# Substitutions in a helical minibinder against a CdiI immunity protein

The target is a CdiI immunity protein domain-containing protein from Enterobacterales. Its binding site consists mostly of loops, with a few helical residues, and combines an acidic, glycine-containing stretch with a patch of aromatic and aliphatic side chains.

Target sequence: MNKELELDNLIMNYFGRDCGLIDGSDEIRPKIDVYLRQSGKGMQARLLENIRVFLSQGSQLDHAFRTRYGEYFLTELWGTTPEDFLRQVQNAVIR

Starting binder, 64 residues: SETVDKLFIRLMKNLARQMVNKIEKVEKSKKSEKEQEKEIKKIKKRNERKMKKKKKVYEKLLNQ

Structure prediction before any mutation:
């Protein structure tokens, strides 16, 4: 779709690019932590809303996630699923 | 498949860099040479397991 999401920023810029020198860059949580340090509360609130919408799709979640992000981020390579990944982000933001 | 290859290579490069970074930190520590060698061996072994696991996932994705 045409409208940018805050979730796009997280996935494409933190998971979909060479992370270079970020400690633990092969792991999901350290990358989420970098995003949290560099984002404000407004961005994080939009991210949570994006996640809620994705999670609400039920059986369509995997397809929707792969369609939008598959060129940047394959959850299988990271040992997770779209649902598990999104819940990890959600938990990290809310704590 | 070109996308899968690109993302896999990126992940393997990240794993290698992380291993090198961890080894360098151990080499700069104040631990004994024997303790450093033991820790470096653990770092390398963990990295090998991670790479092997990612390779299995990659091969599975190529066969879809």
């Amino acid at each position: 779709m045409n409208k940018e999401l805050e979730l796009d920023n997280l996935i494409m810029n933190y998971f979909g690019r060479d992370c270079g020198l970020i400690d633990g860059s092969d792991e999901i949580r350290p990358k989420i932590d970098v995003y949290l340090r560099q984002s404000g509360k407004g961005m994080q609130a939009r991210l949570l809303e994006n996640i809620r919408v994705f999670l609400s799709q039920g059986s369509q979640l995997d397809h929707a996630f792969r369609t939008r992000y598959g060129e940047y981020f394959l959850t299988e390579l990271w040992g997770t699923t779209p649902e598990d990944f999104l819940r990890q982000v959600q938990n990290a933001v809310i704590r | 498949s070109e996308t899968v290859d690109k993302l896999f290579i990126r992940l393997m490069k990240n794993l290698a860099r992380q291993m090198v970074n961890k080894i360098e930190k151990v080499e700069k520590s104040k631990k004994s040479e024997k303790e450093q060698e033991k820790e470096i061996k653990k770092i390398k072994k963990r990295n090998e397991r991670k790479m092997k696991k990612k390779k299995k996932v990659y091969e599975k994705l190529l066969n879809q």

In the starting model, the binder's first helix laid V4, L7 and L11 against the hydrophobic patch formed by target Y72, F73, L74, L77 and W78. Farther along, binder Q18 and K25 met the target's acidic loop, which spans D18 to E27. The second helix reached both regions.

Each candidate was made from the running best and compared with it. All structures and outcomes were computed, and none was confirmed by experiment.

## V57A

With V57A, computed binding went up. In the second helix, valine had rested against target E76 and L77, whereas alanine touched only L77. Binder R17 also gained a salt bridge to target D18, while some first-helix packing was lost. The smaller side chain may have let the helices settle differently. This candidate became the running best.

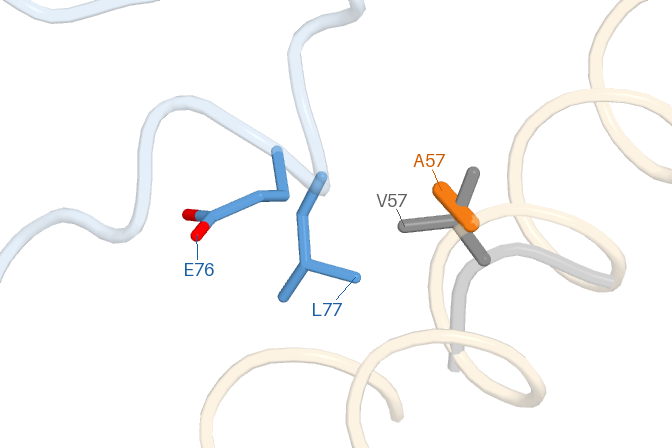
V57A beside target E76 and L77, with the old side chain in gray, the new one in orange and target residues in blue. Only one of the repeated predictions is pictured each time, with dashes for its possible hydrogen bonds; the text follows the consensus of the predictions, so the two can differ.

## A57E

A57E was predicted to bind far worse. Alanine had contacted target L77, but the glutamate variant could not be placed reliably. A longer, negative side chain plausibly suited neither that leucine nor the target's acidic E76. Alanine stayed.

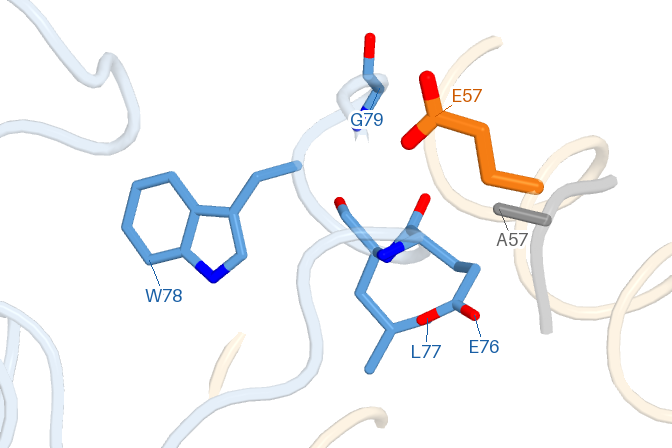
A57E with target E76, L77, W78 and G79.

## L7V/N14L

Together, L7V/N14L were expected to reduce affinity greatly. Binder V7 still met target Y72 and L74 and added E71. Binder N14, in the first helix, had hydrogen-bonded to target G20 and S25; leucine instead lay against C19, G24, D26 and W78. Binder Q18 and K25 also lost polar contacts with the loop. Trading these bonds for packing may have been costly, but neither substitution was isolated, and both were dropped.

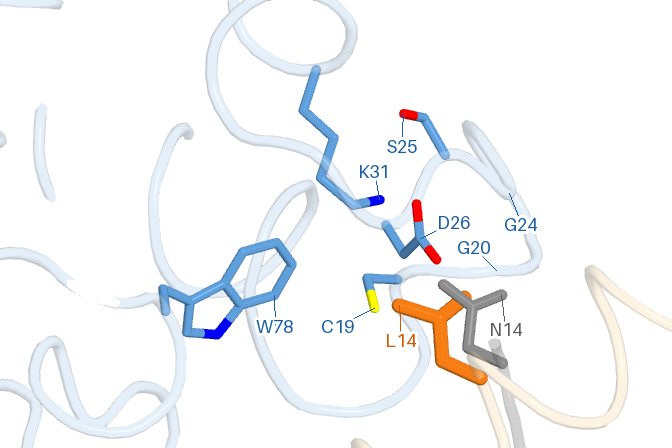
N14L among target residues including C19, G20, G24, S25, D26 and W78.

## F8M/K50H

Computed binding fell sharply with F8M/K50H. Binder F8 had leaned on target L77, which methionine only grazed. In the second helix, K50 had formed salt bridges with target D26 and E27, while histidine offered a hydrogen bond and packing to D26 alone. Histidine is shorter and usually neutral, so lost charge pairing could explain the result, as could lost aromatic packing. The running best was unchanged.

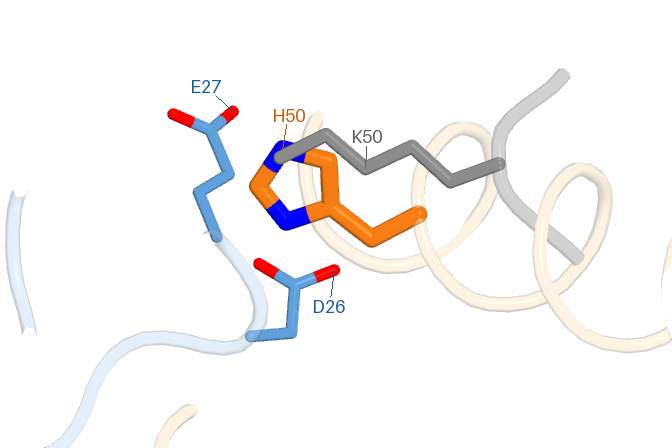
K50H next to target D26 and E27.

## L11M

The L11M candidate was predicted to bind worse. Both side chains contacted target L77 and W78, and binder R10 even gained contacts, so the contacts do not explain the decline. Branched leucine may fit this patch better than flexible methionine, and it was retained.

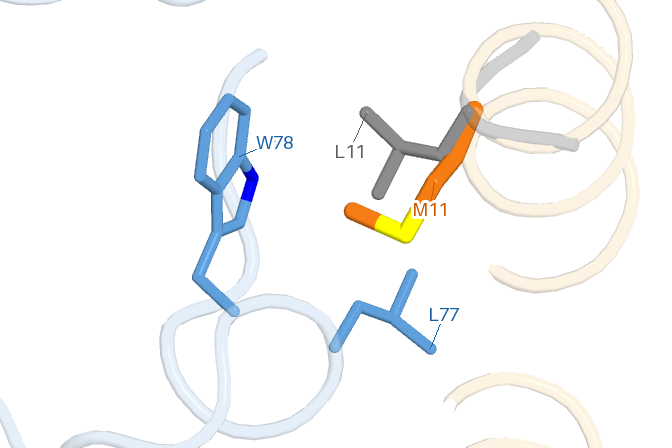
L11M against target L77 and W78.

## K22R

K22R was expected to enhance affinity. This first-helix lysine had made no consistent contact with the target, but arginine formed a salt bridge to target D26. Since both are positive, the gain probably came from arginine's reach and its broad hydrogen-bonding group. K22R joined V57A in the running best.

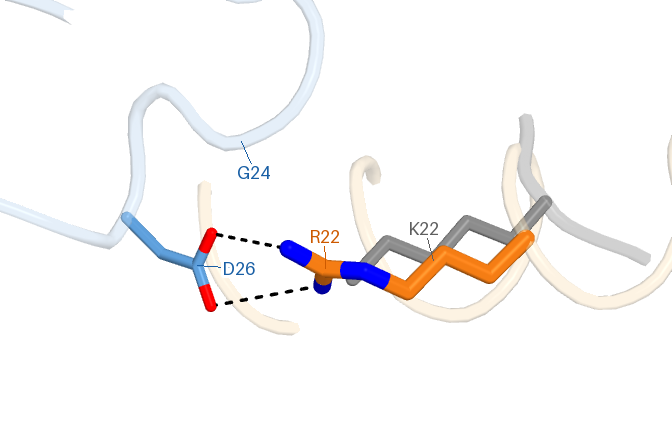
K22R near target G24 and D26.

## L15T

Computed binding went down with L15T. Threonine, like leucine, lay against target D26, but the salt bridge from binder R22 to that residue disappeared. So did hydrogen bonds from binder N14 to target S25 and from binder K54 to target L77. The cost therefore seemed indirect, and the candidate was set aside.

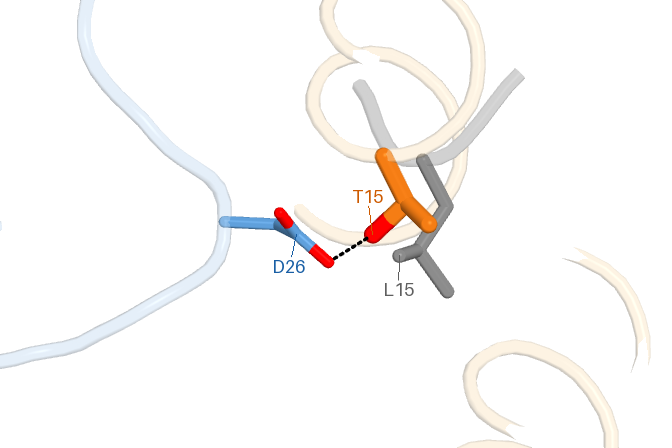
L15T beside target D26.

## V4I/L7V

V4I/L7V was predicted to bind much worse. Binder I4 preserved the contact with target L74, and V7 again touched target E71, Y72 and L74. Elsewhere, binder F8 lost target L77, and binder N14 and Q18 lost hydrogen bonds to the loop. Its presence in both this pair and L7V/N14L made L7V a suspect, without proving it responsible. Neither substitution was kept.

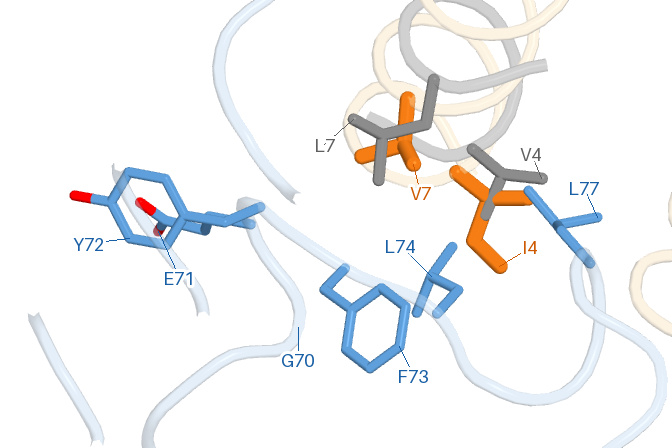
V4I/L7V with target G70 through L74 and L77.

## L11Q/N14S

A large drop in computed binding followed L11Q/N14S. Glutamine at binder position 11 retained target W78 but lost L77, putting a polar amide on a hydrophobic surface. Serine at 14, shorter than asparagine, gave up the hydrogen bonds to target S25 and merely brushed D26. Binder R22 and K25 lost their salt bridges too. Either substitution could have contributed, and the pair was discarded.

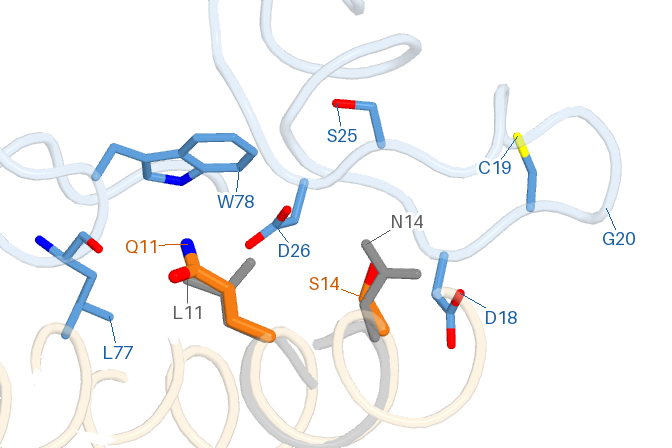
L11Q/N14S among target residues including S25, D26, L77 and W78.

## K50N/Y58W

The second-helix pair K50N/Y58W was expected to reduce affinity severely. Binder K50 had paired with target D26 and E27, and binder Y58 had only skimmed target L77. The new model gave no trustworthy arrangement, leaving lost charge and added bulk as possible causes. The running best stood.

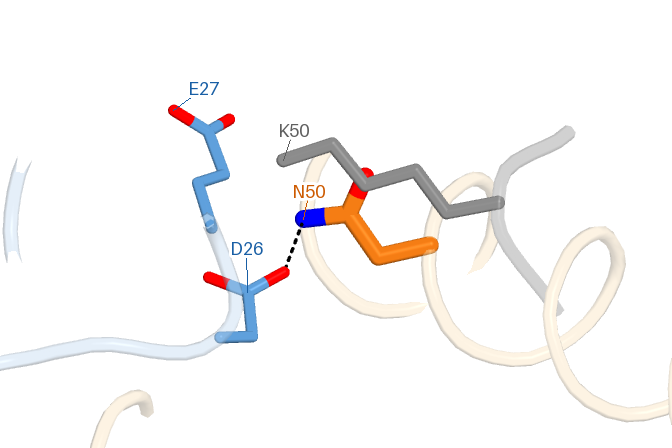
K50N with target D26 and E27.

## Q18A

With Q18A, the design was predicted to bind worse. Glutamine had hydrogen-bonded to the backbone of target G20, I22 and G24 and to S25. Alanine's methyl group cannot make such bonds and hardly reached the loop. Binder N14 gained contacts with target G20, perhaps compensating in part, though it lost a bond to S25. Glutamine remained.

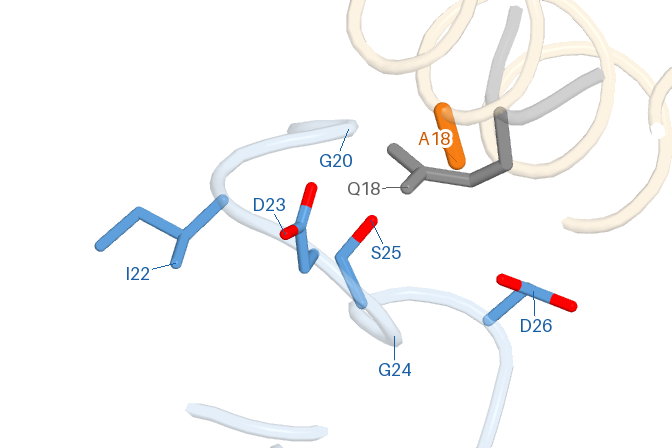
Q18A facing target G20 and I22 through D26.

## L7I/L61R

Computed binding went far down with L7I/L61R. Binder L7 had sat against target Y72 and L74, and binder L61 against target E76 and L77. The variant's placement was too uncertain to assign new contacts. Altered branching at 7 or a charge at 61 might have disrupted hydrophobic packing, and both leucines were kept.

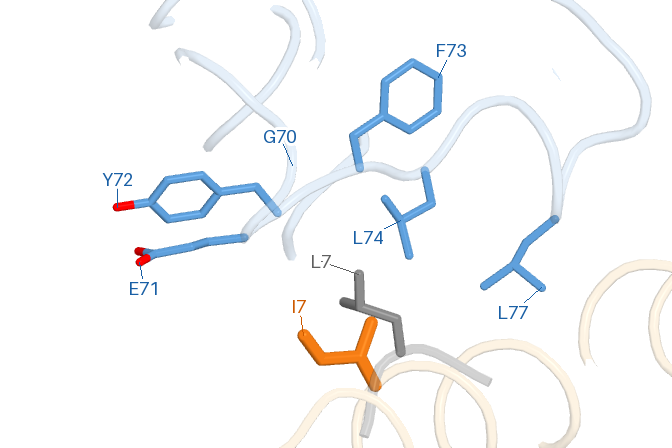
L7I laid onto the earlier design's pose, with target G70 through L74 and L77.

## L15T/K54R

L15T/K54R was predicted to bind better. Threonine now touched target D26 only lightly. Binder K54 had hydrogen-bonded to the backbone of target L77, whereas arginine bonded to the backbone of D26.

Because L15T alone had lowered computed binding in the same background, K54R accounted for the reversal. It was never tried alone, however, so whether the smaller threonine helped make room for arginine is unknown. Both substitutions entered the running best.

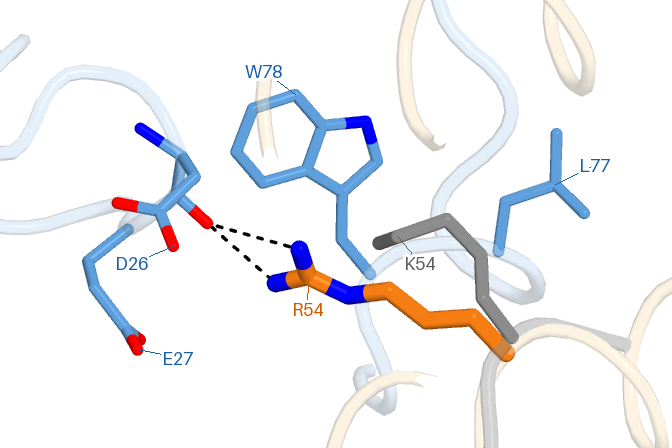
K54R with target D26, E27, L77 and W78.

## L7Y

L7Y was expected to reduce affinity substantially. Tyrosine kept leucine's contacts with target Y72 and L74, added F73 and hydrogen-bonded to W78. These gains do not account for the outcome. The ring may have crowded the patch, or its hydroxyl may have been costly to bury; more contacts need not mean a better fit. Leucine stayed.

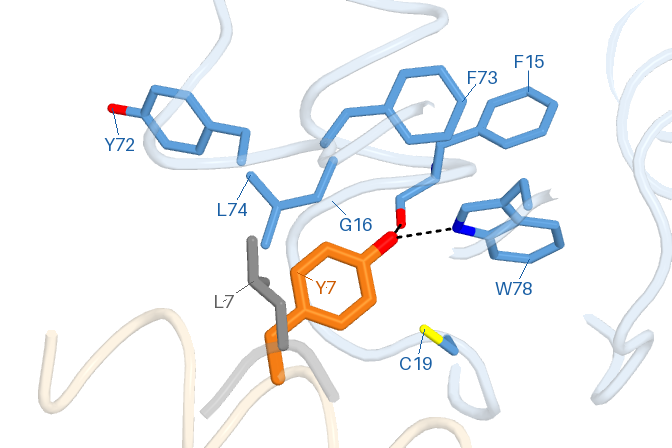
L7Y among target residues including Y72, F73, L74 and W78.

## L7I/A57H

The L7I/A57H candidate was predicted to bind far worse. Binder L7 had contacted target Y72 and L74, while binder A57 had just reached target E76 and L77. No dependable complex emerged for the variant. The result was consistent with a need for leucine's shape at 7 and a small residue at 57, but could not separate them. Neither substitution was carried forward.

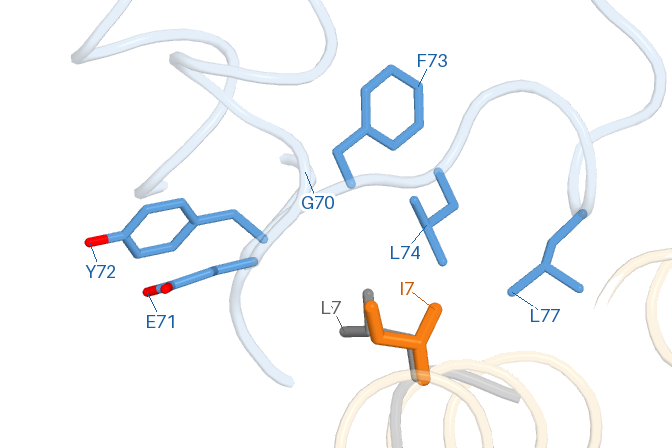
L7I superimposed on the earlier design's pose, beside target G70 through L74 and L77.

## T3R/N14L

T3R/N14L lowered computed binding. Arginine at binder position 3 kept threonine's contact with target E71 and added G70. Leucine at 14 replaced hydrogen bonds to target S25 with packing against S25 and D26, and binder Q18 lost its bond to target G20. This again suggested that the loop prefers a polar partner, although N14L was not isolated. The pair was not adopted.

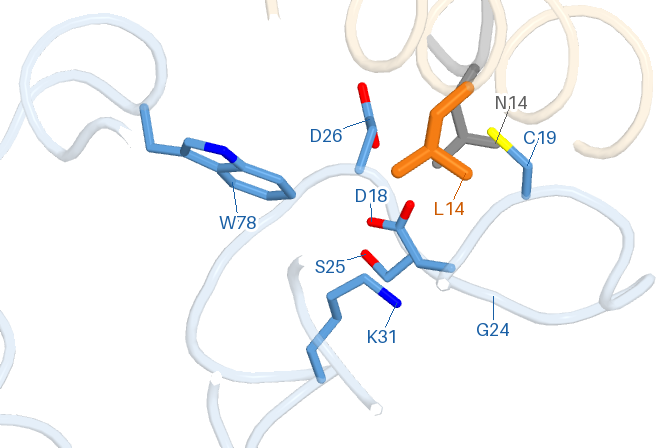
N14L near target residues including G24, S25 and D26.

## F8I/L11F

With F8I/L11F, computed binding dropped steeply. Binder F8 had contacted target L77, and binder L11 both L77 and W78, but the variant had no reliable position on the target. Both replacements were hydrophobic, suggesting that shape mattered as well as oiliness. The running best was retained.

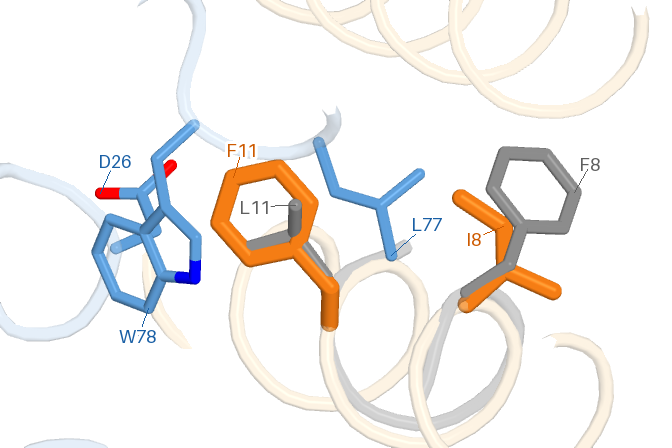
F8I/L11F with target D26, L77 and W78.

## The final design

The overall best carried L15T/K22R/K54R/V57A. It was predicted to bind far better than the start, and its interface was modelled with confidence.

Final sequence: SETVDKLFIRLMKNTARQMVNRIEKVEKSKKSEKEQEKEIKKIKKRNERKMKKRKKAYEKLLNQ

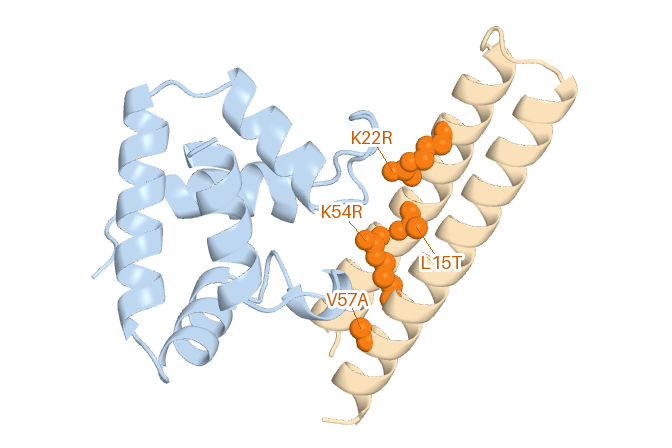
The whole final complex, with the target in pale blue, the binder in pale orange and the L15T/K22R/K54R/V57A side chains as orange spheres.

## What this target wants from a binder

At the target's hydrophobic patch, the predictions favor closely fitted nonpolar side chains: binder V4, L7, F8, L11 and L61. The evidence is most direct for the leucines at 7 and 11, where single substitutions lowered computed binding; the others were changed only in pairs. Nearby, binder position 57 is best kept small, with alanine preferred to valine or glutamate.

At the acidic loop, the predictions favor amides at binder N14 and Q18, which hydrogen-bond to the target's backbone and S25. Positive side chains surround them, with binder R22, K25 and K50 pairing with target D23, D26 and E27. Binder R54, in the company of T15, adds a bond to the backbone of target D26.

The predictions argue against reshaping the leucines, putting polar groups on the hydrophobic patch, enlarging position 57, or removing the amides and positive charges that face the loop, though several of these cautions rest on paired substitutions.